Substitutions in a Minibinder Against a CopG Family Regulator

The target is a CopG family transcriptional regulator from Thermoprotei.

Target sequence: MSRNRKTVAIETELVDELSKFAKERGMTLAGYVRTIFSSAIQAEKAGMYPPNLIKEAMDYEVLKKLGFVFIPSAIFLDELQEKEIEEIGINVGRALSEISPNPREVFERYALSLKIAFPRDSSLLLPPVRGNGSKLRKLVISIAKGLGLEVEERGEISIIKLGSSSL

Starting binder sequence: SMLEKLIDAYSAANEALFTGNKEEAVAAADEALAEYENDPDEDEDPEELELMALPVRIMVAYLKRGGKDYEGTLRRHTR

The two are predicted to dock like this:
Amino acid sequence: MSRNRKTVAIETELVDELSKFAKERGMTLAGYVRTIFSSAIQAEKAGMYPPNLIKEAMDYEVLKKLGFVFIPSAIFLDELQEKEIEEIGINVGRALSEISPNPREVFERYALSLKIAFPRDSSLLLPPVRGNGSKLRKLVISIAKGLGLEVEERGEISIIKLGSSSL
Amino acid sequence: SMLEKLIDAYSAANEALFTGNKEEAVAAADEALAEYENDPDEDEDPEELELMALPVRIMVAYLKRGGKDYEGTLRRHTR
């Protein structure tokens, strides 16, 4: 089956801006646009409207700069005790194992994104933190426990073992 | 104690992500790291001190780059 190409008329100003961004990323215009279209098609297949998804992602980046963090919707950190945070985290970790084919990778990226966990060898280091981060630290450790990951303590530092499967 | 200075430096660097006062956090972290590196023989567990110093080094490097390319910063400081 031969591949057909169709031409779409696009405003010159938009194409010029896309060409500039493609160049900045070391891509041809055609390659850049193809990547965007492919990503948009994948979002549509997942039931997400790409313009809305992009807008929300941009808003989220602004909020992150204001100190907002991504946390489970069932939690208000200031109103919860550490025991409640632990229970929520364990449940999130178990749920993550059920819904993701790569739950450790999802967990690791989340933990790293909060800048409260630091990779070392096959582990994540969670130093003690004062103030705003302490409950987030507890949440991350508790998610690790829910995933069945080993958590060691070295003084006040927690170490989450990510390791490969047993050999 | 040296451990407390490193914890304080990390906490200040972490807090600077939200408040934006990066210059004071970087200065405090550089000072704490310099003290640690110049006087490593303390009463404290040297492995615990080194484990605490790593987050401080990463956060300082990240803040010095204007809060950009965190993943690249992690790669440069970890294995």

Every structure and every verdict on binding here comes from computation rather than experiment.

The binder substitution T78S scores about level with the starting design, which remains the parent sequence. Threonine and serine both rest against target P119 from a binder loop, so the extra methyl group appears dispensable.

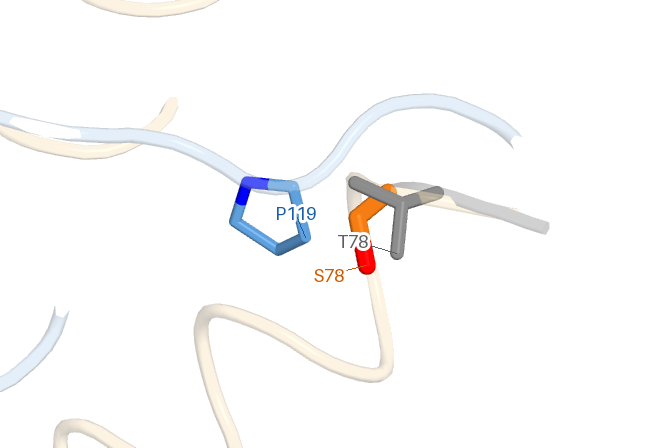
T78S beside target P119, with the old side chain in gray, the new one in orange and target residues in blue. Here and below, any dashes link polar atoms that lie close in one sampled model; some don't hold up in repeat predictions, and the text doesn't count them.

Combining F18L with M59K is predicted to be harmless, but brings no gain and is not kept. The smaller L18 loses contact with target G67. K59 touches target F118, as methionine does, and adds packing and a hydrogen bond to the backbone at target K115. Binder Y10 and N14 lose their own bonds to that backbone, so gains and losses may cancel.

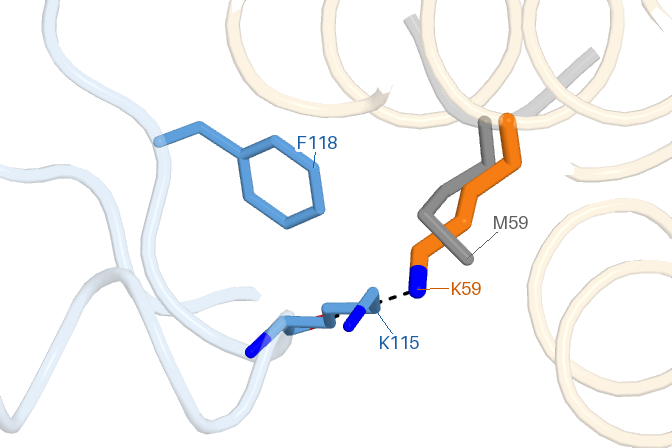
M59K with target K115 and F118.

S11T leaves the ranking essentially unchanged and is set aside. Serine hydrogen bonds to the backbone of target R130, whereas threonine only packs against that residue, apparently an even trade.

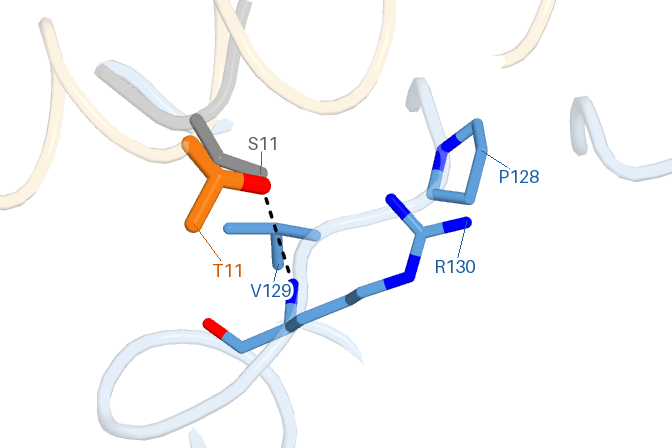
S11T with target P128, V129 and R130.

The variant carrying N14I and Y70L ranks lower than the parent sequence. Isoleucine touches target K115 but cannot make asparagine's hydrogen bond to its backbone, and the contact with target V129 disappears. L70 still meets K115, though without an aromatic ring. Either substitution could be responsible.

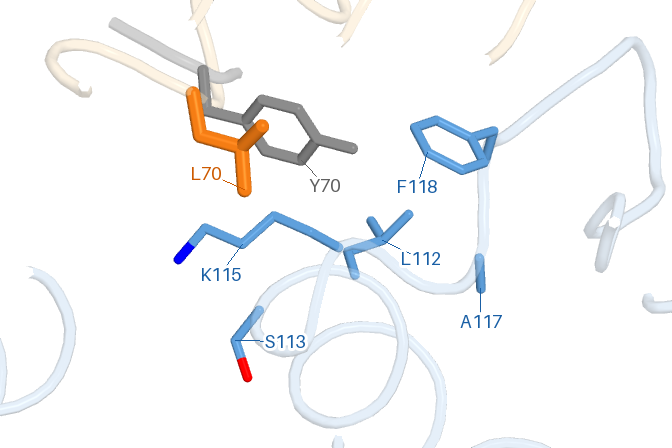
Y70L with target L112, S113, K115, A117 and F118.

Together, L54Y and Y70W are predicted to stabilize the complex, and this variant becomes the parent sequence. L54 touches only target R120, while tyrosine also reaches F118 and P119 and hydrogen bonds to the P119 backbone. W70 keeps the contact with target K115, adds F118 and bonds to the backbone of L112. Both residues offer a broad ring with a hydrogen bond donor, which plausibly suits a surface mixing nonpolar side chains with exposed backbone. The pair prevails even though binder N14 and E48 each lose a hydrogen bond.

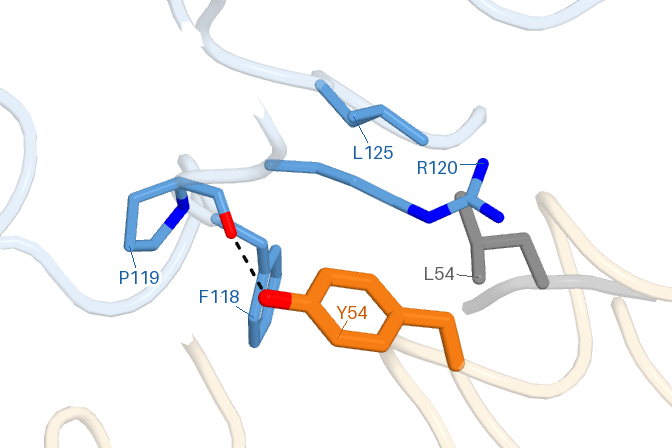
L54Y with target F118, P119, R120 and L125.

E71D is predicted to be neutral and is not adopted. The shorter acid keeps a hydrogen bond to target N52 and no longer lies close to the like charge of target E56, but this brings no evident benefit.

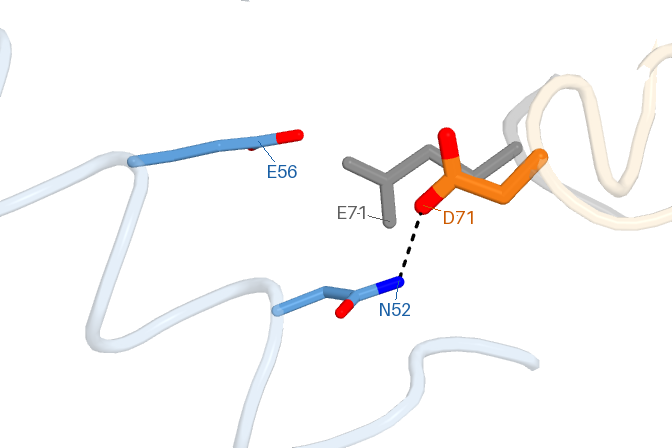
E71D with target N52 and E56.

R65Q outperforms the parent sequence in silico and is carried forward. Neither arginine nor glutamine makes a lasting contact with the target from this position in the binder's third helix, so the contacts do not explain the gain.

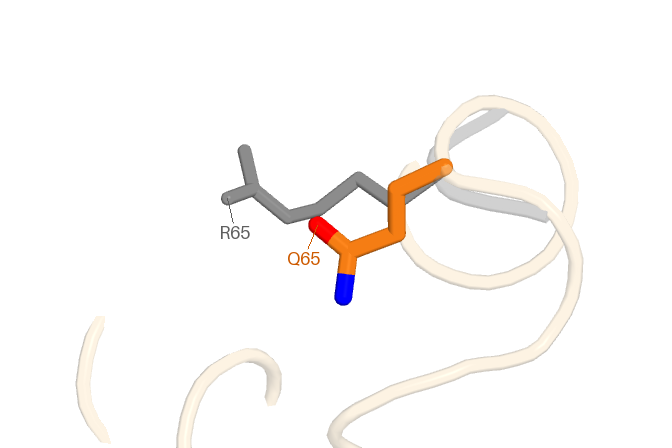
R65Q, with no target residue near enough to be drawn.

With L17F and E47F, the design scores far below the parent sequence. F17 loses leucine's packing against target K115, and F47 lies against target R154 without glutamate's salt bridge. Both losses may contribute, and binder N14 regaining its bond to the K115 backbone does not rescue the variant.

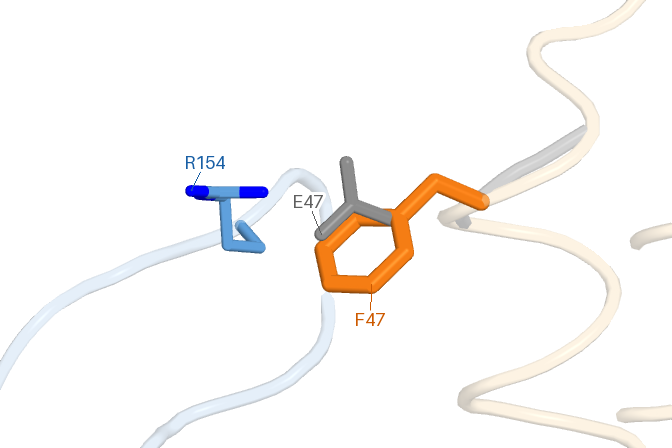
E47F with target R154, the old binder overlaid on the new pose.

The triple substitution Y54E, W70F and E71Y is predicted to be harmful. E54 gives up tyrosine's packing on target P119, R120 and L125, along with the bond to the P119 backbone. F70 still touches target K115 and F118 but has no donor for the L112 backbone, and Y71 finds no stable partner. Losing both ring-borne hydrogen bonds is a likely cause, though no substitution is tested alone.

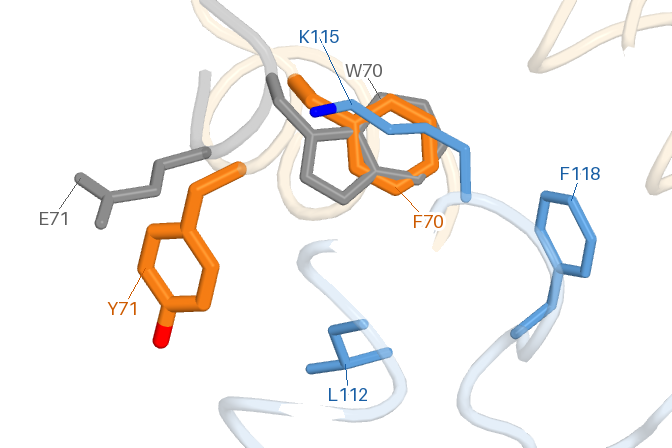
W70F and E71Y with target L112, K115 and F118, the old binder overlaid on the new pose.

Y10M with E47V ranks alongside the parent sequence, which stays in place. Methionine retains packing on target F118 and P127 but loses V129 and the bond to the K115 backbone. Valine replaces the salt bridge to target R154 with simple packing. That bridge therefore seems dispensable here, suggesting that the large drop with L17F and E47F owes more to one or both bulky rings than to the missing charge.

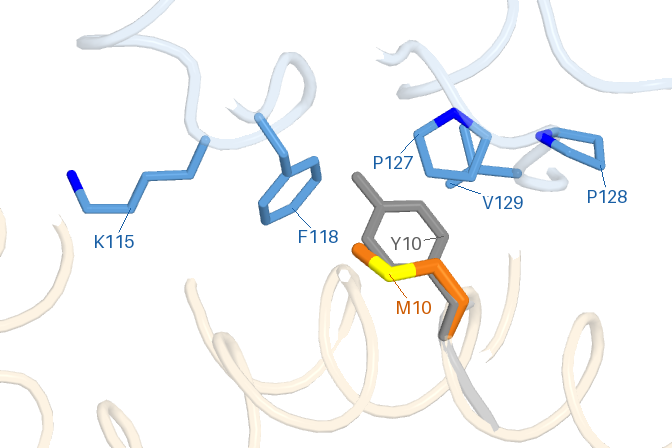
Y10M with target K115, F118, P127, P128 and V129, the old binder overlaid on the new pose.

Tested on the current parent sequence, T78S again scores about the same and is dropped. Either side chain maintains the contact with target P119.

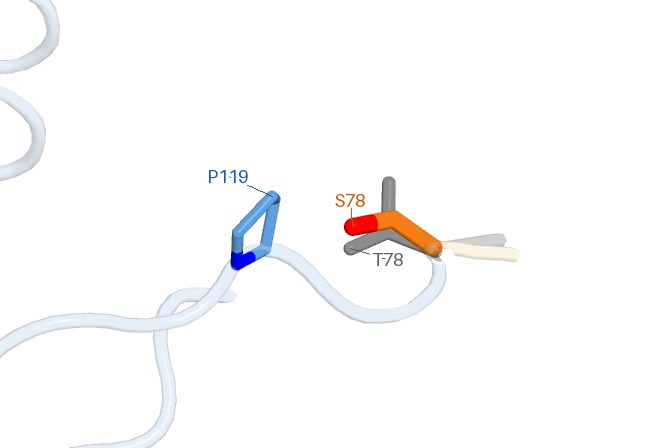
T78S with target P119, the old binder overlaid on the new pose.

The variant with A13L, N14Y and P55I ranks higher and becomes the parent sequence. In the preceding parent, N14 only grazes the target, whereas tyrosine settles against target I116, V129 and G133, where the absence of a glycine side chain may leave room for a ring. I55 keeps proline's contacts with target F118 and P127 and adds L125; replacing proline may also steady the binder's third helix. Like alanine, L13 makes no consistent target contact. Fuller nonpolar packing is a reasonable explanation, but the credit belongs to the set.

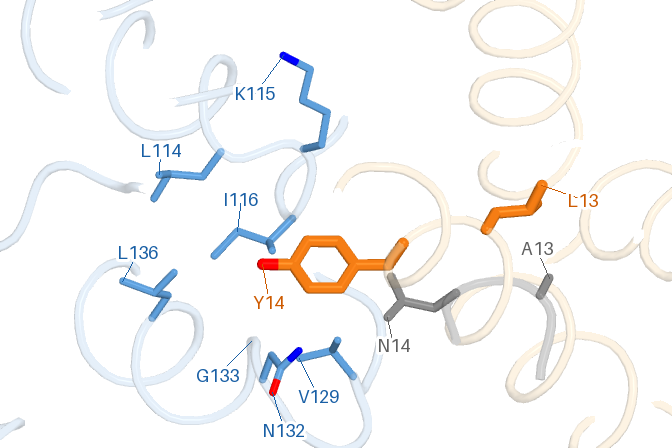
N14Y and A13L with target L114, K115, I116, V129, N132, G133 and L136.

L51Q, W70M and R79D together underperform in silico. Of leucine's target partners R120, L125 and I157, the polar Q51 keeps only L125. M70 holds on to target K115 but loses F118 and the bond to the L112 backbone. R79 forms a salt bridge and a backbone hydrogen bond with target D121, while D79, now sharing that residue's charge, disengages. Any of these three losses could matter.

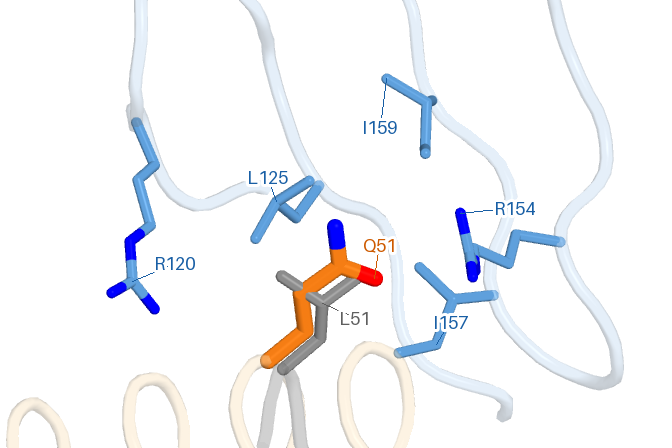
L51Q with target R120, L125, R154, I157 and I159.

Introducing L17Q, M52V and W70Q is predicted to destabilize the complex. Q17 still meets target K115, and the shorter V52 keeps target I157 while losing P127. Q70 retains none of tryptophan's contacts, and nearby binder L74 comes away from target L112 and P119. The contacts point mainly to position 70, although they cannot prove it responsible.

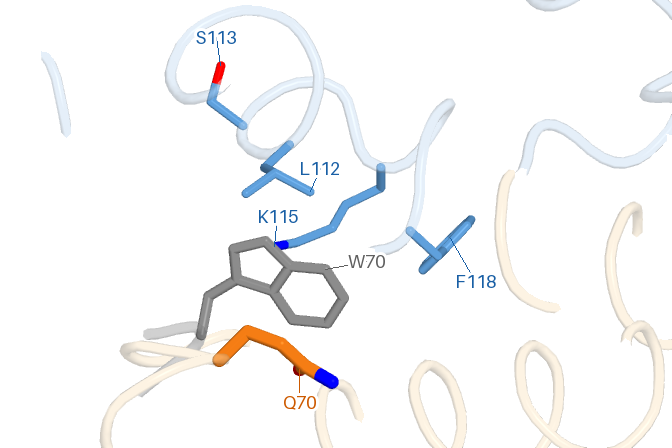
W70Q with target L112, S113, K115 and F118.

The combination of Y10W, F18K and E48R scores on a par with the parent sequence and is not retained. W10 still packs on target F118 and P127, and bonds to the backbone of P128 instead of K115. K18 loses the contact with target G67. R48 exchanges glutamate's bond to the backbone of target E156 for a salt bridge with its side chain. These exchanges appear to balance.

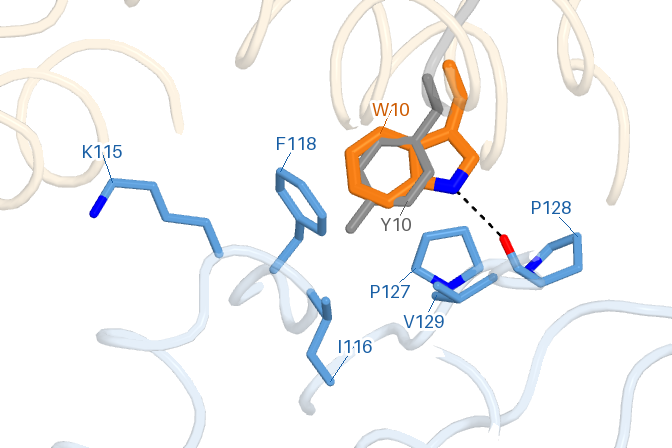
Y10W with target K115, I116, F118, P127, P128 and V129.

S11G, M52V and Y62F are jointly predicted to be harmless, leaving the parent sequence unchanged. Glycine removes only a faint contact with target V129 and R130, and F62 packs on target K115 as tyrosine does. V52 again loses target P127 and keeps I157. Its tolerance here suggests that W70Q or L17Q accounts for the earlier decline.

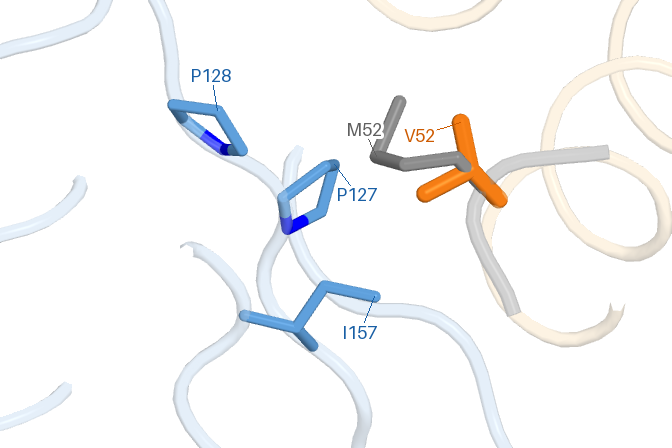
M52V with target P127, P128 and I157.

Y14F makes no appreciable difference to the ranking, and tyrosine stays. Phenylalanine covers the same target residues, I116, V129 and G133, and also touches K115. The ring, rather than the hydroxyl, seems to be what this site uses.

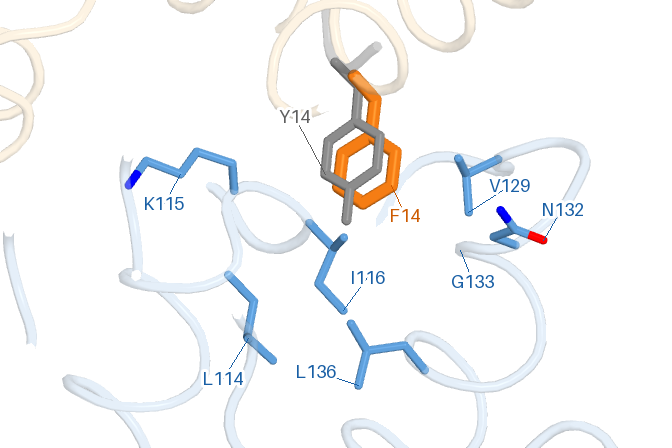
Y14F with target L114, K115, I116, V129, N132, G133 and L136.

The best design carries A13L, N14Y, L54Y, P55I, R65Q and Y70W. It ranks far higher than the starting design, and its interface is predicted with confidence.

Final binder sequence: SMLEKLIDAYSALYEALFTGNKEEAVAAADEALAEYENDPDEDEDPEELELMAYIVRIMVAYLKQGGKDWEGTLRRHTR

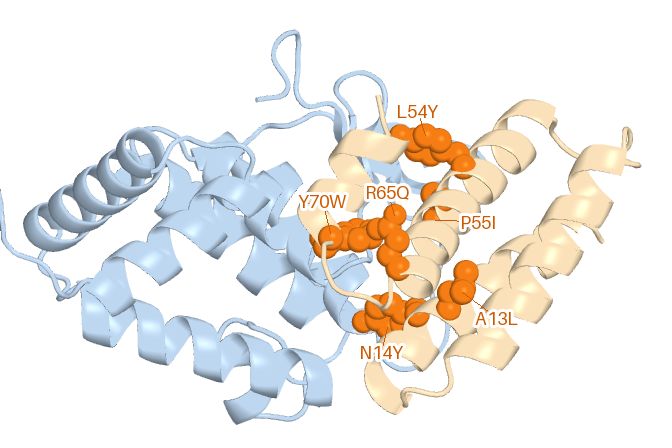
The final complex, with the target in pale blue, the binder in pale orange and side chains that differ from the start as orange spheres.

The predictions favor a binder that covers target F118, P119, L125 and P127 with nonpolar side chains and hydrogen bonds to the backbone nearby. In the binder, this means tyrosine at 54, tryptophan at 70, an aromatic ring at 14, and aliphatic residues such as L51 and I55. Position 10 accepts tyrosine, tryptophan or methionine, all of which reach target F118 and P127. Glutamine is preferred to arginine at 65, for reasons the contacts do not reveal.

Around this core, binder D8, E50 and R79 pair with target R130, R120 and D121, and D45 and E47 with target R154, although the E47 bridge appears optional. Binder positions 11, 18, 52, 62 and 78 tolerate the changes tried. The predictions discourage smaller residues at 70, glutamate at 54, the phenylalanine pair at 17 and 47, and glutamine at 51 alongside aspartate at 79, with the caution that each was tested only in combination.